Our target is a TfoX N-terminal domain-containing protein from Micrococcales, or possibly just one domain of it. The site is a surface of strands and loops, where methionines and aromatic rings lie among several arginines.

Here is the target sequence: MTEPDPAELFEDVVEALTAQGARSGRMMGRPMLSIGGRMLACLDDGVLGVRLGAGSAEHTAALALPDSALFSPGRSRRQFRDWVALAPTAGEHWVPYAEAALRRLTA

And here is our starting binder, an antibody Fv: VH: QVQLLESGAVLARPGTSVKISCKASGFDITDYQMHWVKQRPGQGLEWIGGNLLEIDMKMYDPKFQGRVTITADTSTSTVFMELSSLRSEDTAVYYCARAYGSFILYWGQGTLVTVSS VL: DIQMTQSPSSLSASVGDRVTITCKASQDIKNQLSWYQQKPEKAPKSLIYYGDELYDGVPSRFSGSGSGTDYTLTISSLQPEDFATYYCLQGQSAPQTFGGGTKVEIK

I'll label binder residues HC for the heavy chain and LC for the light chain, numbered sequentially along each; residues without a chain label belong to the target. Every structure and outcome you'll hear about is computed from predicted models of the interface, and none is measured.

At the start, the HC CDR2 loop lies across target M27, M28, M39, F71, P73, F80 and W83, while acidic side chains from both chains pair with target R23, R38 and R51.

We begin with two mutations, HC E54->L and HC Y100->K. The glutamate, in CDR2, forms a salt bridge with target R51, and both hydrogen-bonds to and rests on W83. The tyrosine, in CDR3, lies against G37. The predicted outcome for binding is an improvement, and we keep both. Leucine packs against R51 and W83, while lysine only grazes G37. Elsewhere, HC G101 and HC Q33 gain hydrogen bonds to the backbones of G37 and R26, respectively, though HC S102 loses its backbone-to-backbone bond with R26. Leucine may suit the tryptophan ring, and removing the tyrosine may let CDR3 settle closer, but we can't divide the credit.

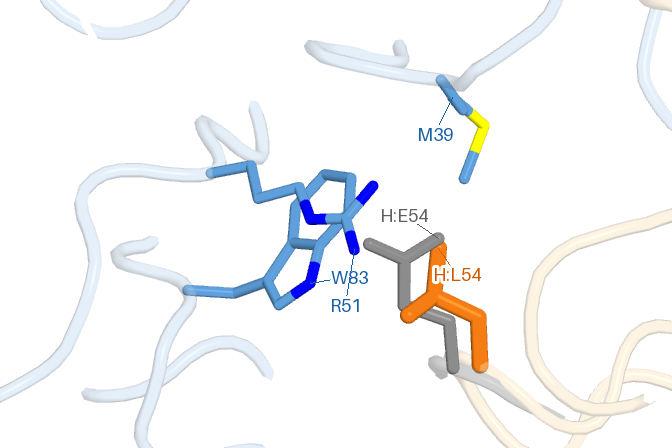
HC E54->L beside target M39, R51 and W83, with the old side chain in gray, the new one in orange and target residues in blue. Throughout, dashed lines are the polar contacts of just the one model drawn; some don't hold up in repeat predictions, and the text doesn't count them.

Next come HC Q33->M and HC D56->F. The glutamine, in CDR1, bonds to the R26 backbone and touches M27 and M28; the aspartate, in CDR2, leans on F80. The thing to know about this pair is that it greatly weakens the predicted interaction. No reliable binding pose emerges, so we have no new contacts to inspect. Methionine cannot replace the glutamine's hydrogen bond, but either mutation could be responsible.

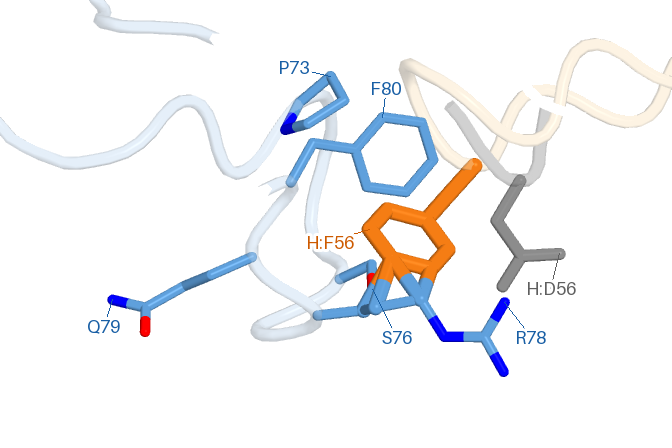
HC D56->F with target P73, S76, R78, Q79 and F80.

Now take HC N51->H and HC L54->Q, both in CDR2. The asparagine just brushes target M28, and the leucine sits on R51 and W83. All told, this variant is predicted to bind far more weakly. Its placement on the target is uncertain. Histidine may crowd the loop, or glutamine may pack less well than leucine without restoring the original salt bridge.

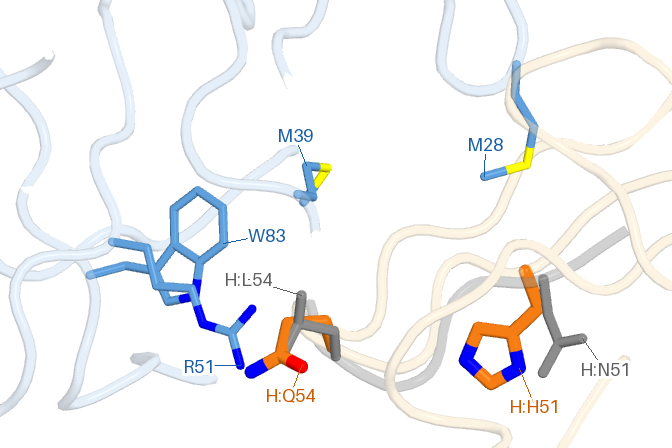
HC L54->Q and HC N51->H with target M28, M39, R51 and W83.

The next trial pairs HC K58->R with HC S102->V. The lysine, in CDR2, hardly reaches M28, whereas the serine, in CDR3, lies against G25 and bonds to the R26 backbone. Together, the mutations sharply weaken computed binding. There is no dependable pose to examine, but valine removes a hydroxyl and adds a branch close to the target backbone, which could plausibly hurt.

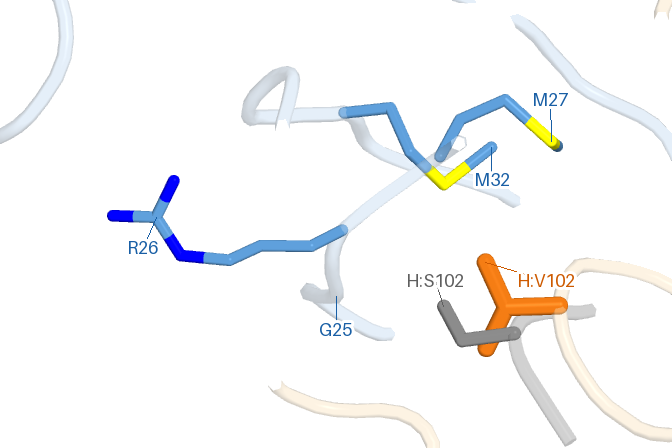
HC S102->V with target G25, R26, M27 and M32.

Consider HC L54->I with HC S102->I, replacing the leucine on R51 and W83 and that same serine beside G25 and R26. With these in place, the modelled binder falls far behind the best design so far, and again it cannot be placed with confidence. Both branched replacements for HC S102 accompany large losses, suggesting a tight space, although neither is tested alone.

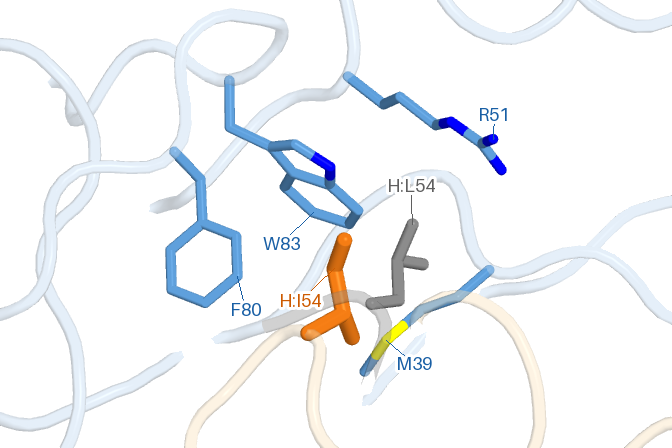
HC L54->I with target M39, R51, F80 and W83.

Over on the light chain, the mutation is LC Q92->Y, in CDR3, where glutamine only skims R26 and G29. The computed outcome for binding is an improvement, and the tyrosine stays. It packs against R26 and makes a backbone hydrogen bond to it. HC S102 trades its bond to R26 for packing, and the positive LC K30 is no longer close to that arginine. A likely explanation is that an aromatic ring offers arginine a broad surface to lie on.

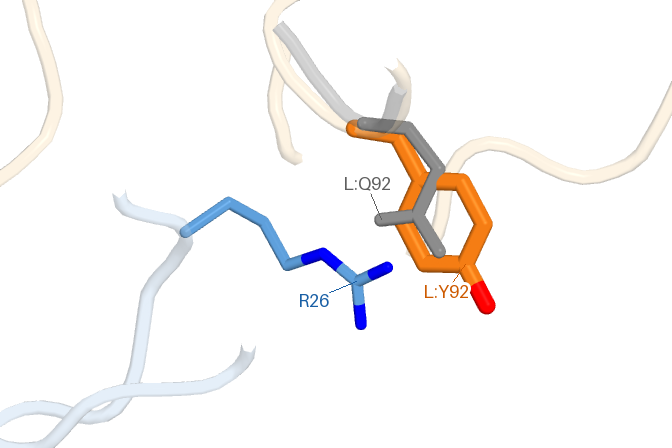
LC Q92->Y beside target R26.

Then we have HC L52->I and LC Y49->L. The leucine, in CDR2, contacts M27 and M39; the tyrosine, in the framework, scarcely meets R23. What to know here is that the pair weakens the modelled interaction. Isoleucine keeps both methionines and adds M28, while the new LC leucine has no stable contact. However, HC L54 and HC I55 lose M39, and HC M57 loses M27. Branching nearer the backbone may disturb the neighbours' packing, though the framework mutation could contribute.

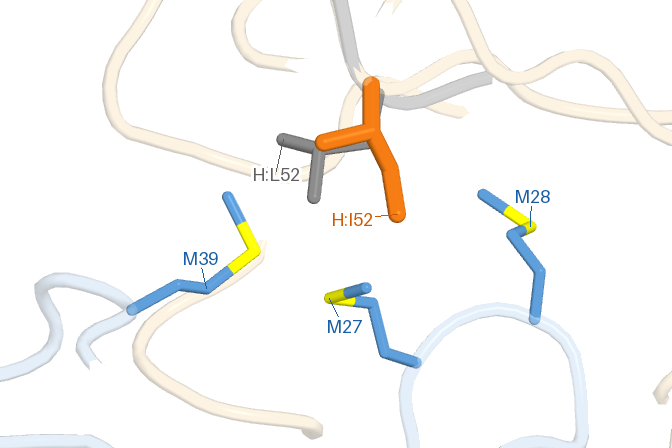
HC L52->I with target M27, M28 and M39.

HC D31->E lengthens a CDR1 side chain that forms salt bridges with R38 and R51. All told, this variant is expected to bind more strongly, and it becomes the best design so far. Both salt bridges remain, HC Y32 now rests on G37, and HC S102 swaps its packing on R26 back for a hydrogen bond. The extra carbon may let the acid reach both arginines while the loop sits more comfortably.

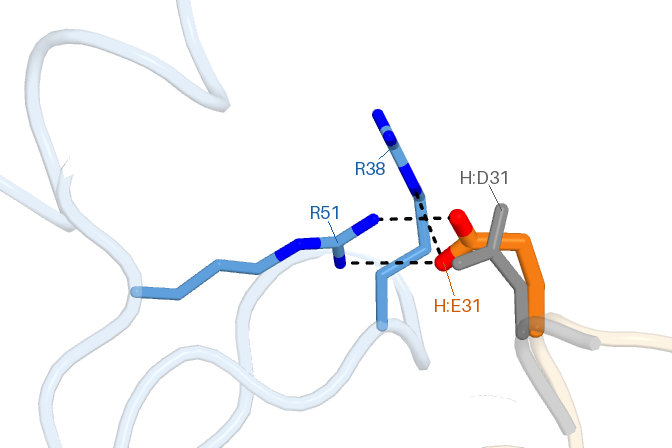
HC D31->E with target R38 and R51.

Now try HC Q33->Y with HC G101->M. The glutamine bonds to the R26 backbone and contacts M27 and M28, and the CDR3 glycine lightly touches M32, S34 and G37. These mutations greatly weaken predicted binding, leaving no trustworthy pose. Both add considerable bulk near the target backbone, so crowding at either position is a reasonable guess.

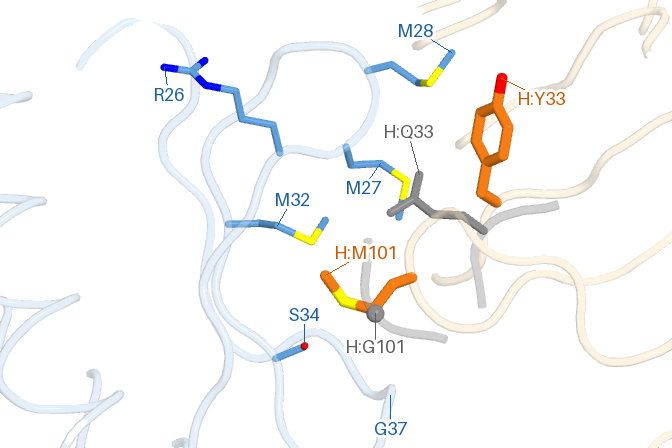
HC G101->M and HC Q33->Y with target R26, M27, M28, M32, S34 and G37.

Next door, HC K100->T replaces the lysine that grazes G37. With threonine in place, the binder is predicted to underperform the best design so far. Threonine packs against G37, and HC S102 gains a backbone-to-backbone bond with R26, but that serine leaves G25 and HC Q33 loses its bond to R26. This resembles the starting arrangement with tyrosine, so these side chains may hold the loop in a less favorable position.

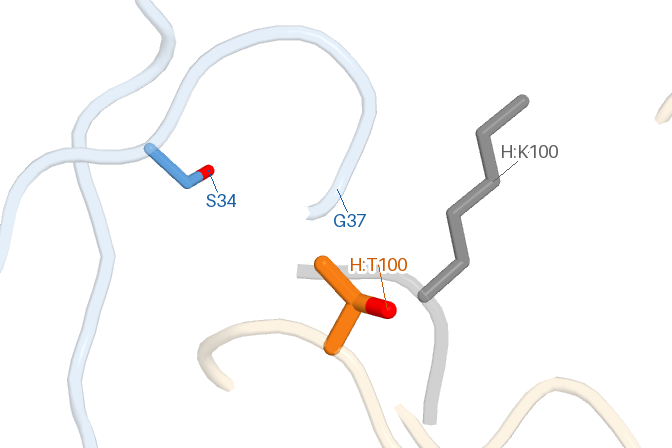
HC K100->T with target S34 and G37.

Two changes are now made to the light chain, LC K30->S in CDR1 and LC S93->G in CDR3. The lysine has no lasting target contact, and the serine just brushes G29. The predicted outcome is an improvement, so both carry forward. The new serine likewise has no lasting contact, and the glycine still only brushes G29, while HC M57 picks up packing on M28. The contacts don't really explain this gain; removing a positive charge near an arginine-rich surface might help, as might a more flexible loop.

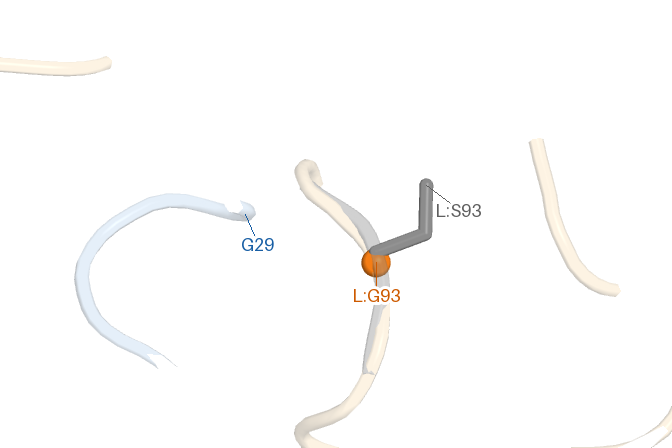
LC S93->G beside target G29.

Back in HC CDR2, we try HC L54->M and HC I55->F. The leucine touches M39, R51 and W83, and the isoleucine sits among M27, M39, F71, P73 and W83. The thing to know about this combination is that it weakens the computed interaction. Methionine keeps M39 and W83 but loses R51, while phenylalanine exchanges M39 for F80. HC D56 loses F80, and LC Y50 loses its bond to the S24 backbone. The ring may be too large to sit as isoleucine does.

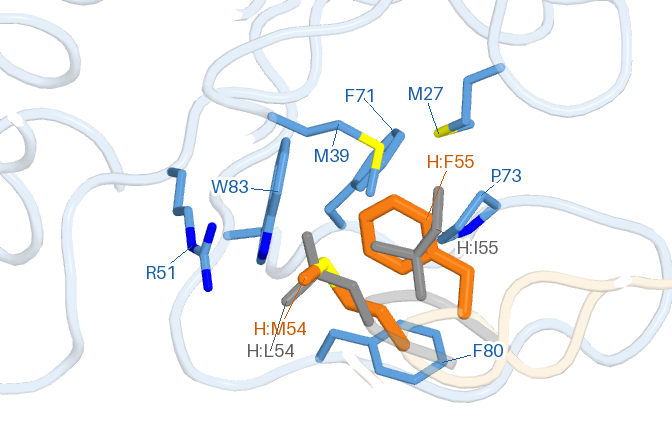
HC I55->F and HC L54->M with target M27, M39, R51, F71, P73, F80 and W83.

What about HC I55->F alone, replacing the isoleucine in that same cluster? All told, this variant is predicted to bind much more weakly. The ring again trades M39 for F80, HC D56 loses F80, and HC L54 comes off both M39 and R51. New hydrogen bonds from HC Q33 and LC Q32 to the target backbone apparently don't compensate. The ring seems to displace its neighbours, and the flexible methionine in the previous trial may have cushioned that.

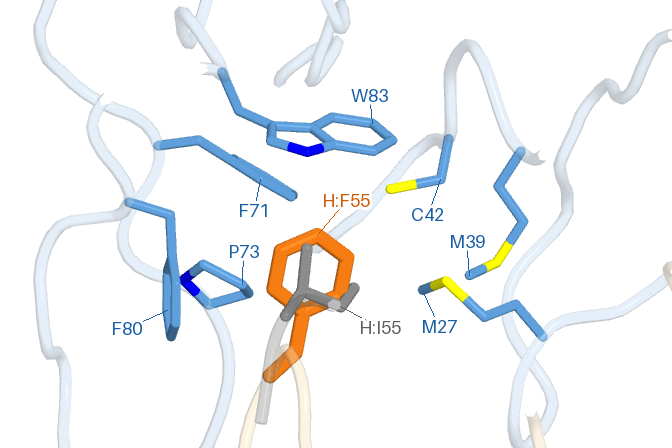
HC I55->F with target M27, M39, C42, F71, P73, F80 and W83.

Here HC I55->F comes with LC G91->V. The isoleucine has the same hydrophobic partners, and the glycine, in CDR3, makes only glancing contact with R26. The pair greatly weakens modelled binding. Valine gets no better hold on R26, while the phenylalanine brings the same losses at HC L54 and HC D56. Since the ring alone produces a large decline, we learn little about the valine.

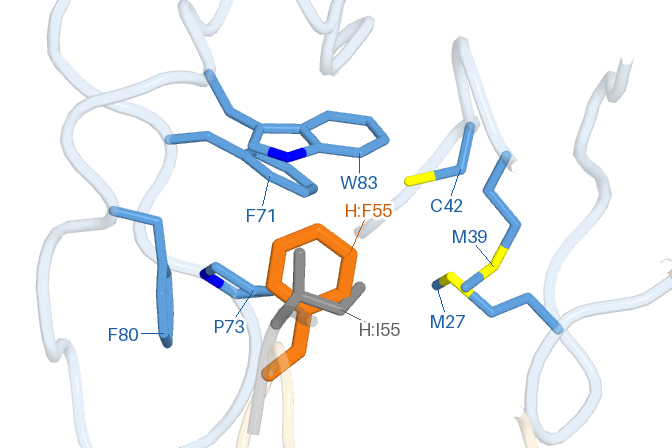
HC I55->F in this double variant, with target M27, M39, C42, F71, P73, F80 and W83.

Take HC L54->S together with LC Y92->L. The leucine covers M39, R51 and W83; the tyrosine packs against R26 and bonds to it through the backbone. With both mutations in place, the binder is expected to fall well short of the best design so far. Serine merely skims F80 and W83, and the new LC leucine keeps contact with R26 but lacks the hydrogen bond. HC E31 also loses its bridge to R38, and LC Q32 comes off R26. Losses in both regions probably contribute.

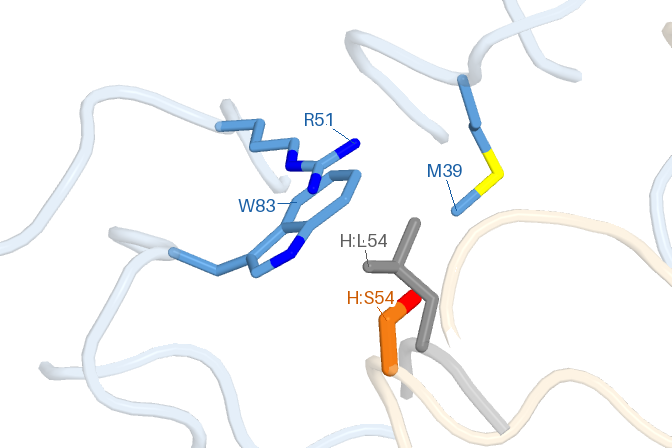
HC L54->S with target M39, R51 and W83.

Another change is made to the binder: HC E31->Y, at the glutamate that pairs with R38 and R51. The predicted outcome for binding is a steep decline. Tyrosine rests on R51, but both salt bridges vanish, and HC L54 loses contact with R51. Aspartate and glutamate each engage both arginines, so negative charge is probably what matters here.

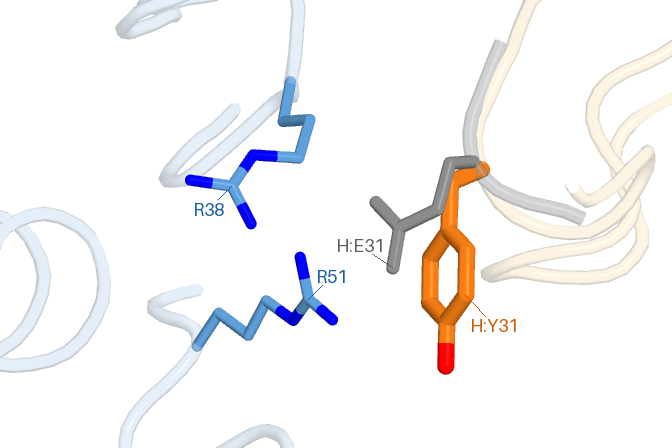
HC E31->Y with target R38 and R51.

Now HC L52->I appears by itself, replacing the leucine that lies on M27 and M39. The thing to know is that it weakens the predicted interaction. Isoleucine retains both contacts and HC E31 gains packing on R38, but HC L54 again loses M39. That loss occurs in both trials with this mutation, suggesting that leucine's shape helps its neighbour fit.

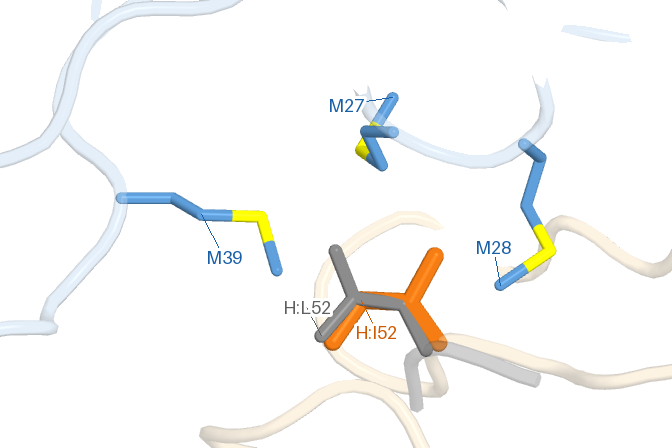
HC L52->I as a single mutation, with target M27, M28 and M39.

The best design overall, then, carries HC D31->E, HC E54->L, HC Y100->K, LC K30->S, LC Q92->Y and LC S93->G. It is predicted to bind far better than the starting design, and its interface is modelled with confidence.

Here is its sequence: VH: QVQLLESGAVLARPGTSVKISCKASGFDITEYQMHWVKQRPGQGLEWIGGNLLLIDMKMYDPKFQGRVTITADTSTSTVFMELSSLRSEDTAVYYCARAKGSFILYWGQGTLVTVSS VL: DIQMTQSPSSLSASVGDRVTITCKASQDISNQLSWYQQKPEKAPKSLIYYGDELYDGVPSRFSGSGSGTDYTLTISSLQPEDFATYYCLQGYGAPQTFGGGTKVEIK

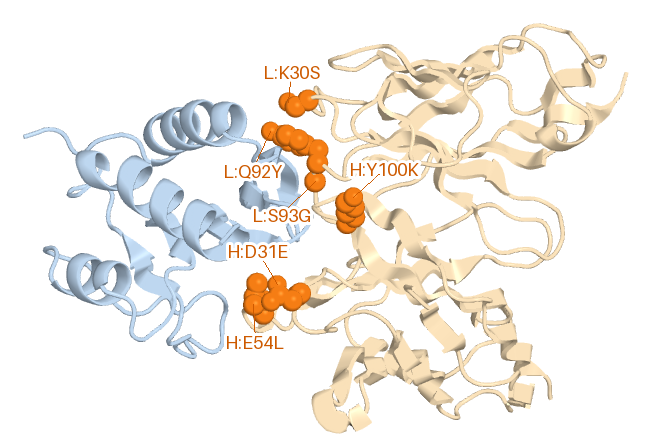
The whole final complex, with the target in pale blue, the binder in pale orange and side chains that differ from the start as orange spheres.

So what does this target want from a binder? The predictions favor an acid at HC 31, preferably glutamate, to bridge R38 and R51, and a tyrosine at LC 92 against R26. Single mutations support both choices. Over the methionines and aromatic rings, they favor aliphatic side chains of particular shapes: leucine at HC 52, isoleucine at HC 55 and, on evidence from paired mutations, leucine at HC 54. HC M57 and HC M59 extend that packing, and LC Y50 and LC E53 hold R23, although none of these four is varied.

Along the target backbone, the predictions favor keeping HC Q33 as a hydrogen-bonding partner and HC G101 and HC S102 small, again judging from pairs. They also prefer lysine to threonine at HC 100, and serine at LC 30 together with glycine at LC 93. They argue against losing the charge at HC 31, branching close to the backbone at HC 52, putting a polar side chain at HC 54 or phenylalanine at HC 55, and adding bulk where HC CDR3 meets the target backbone.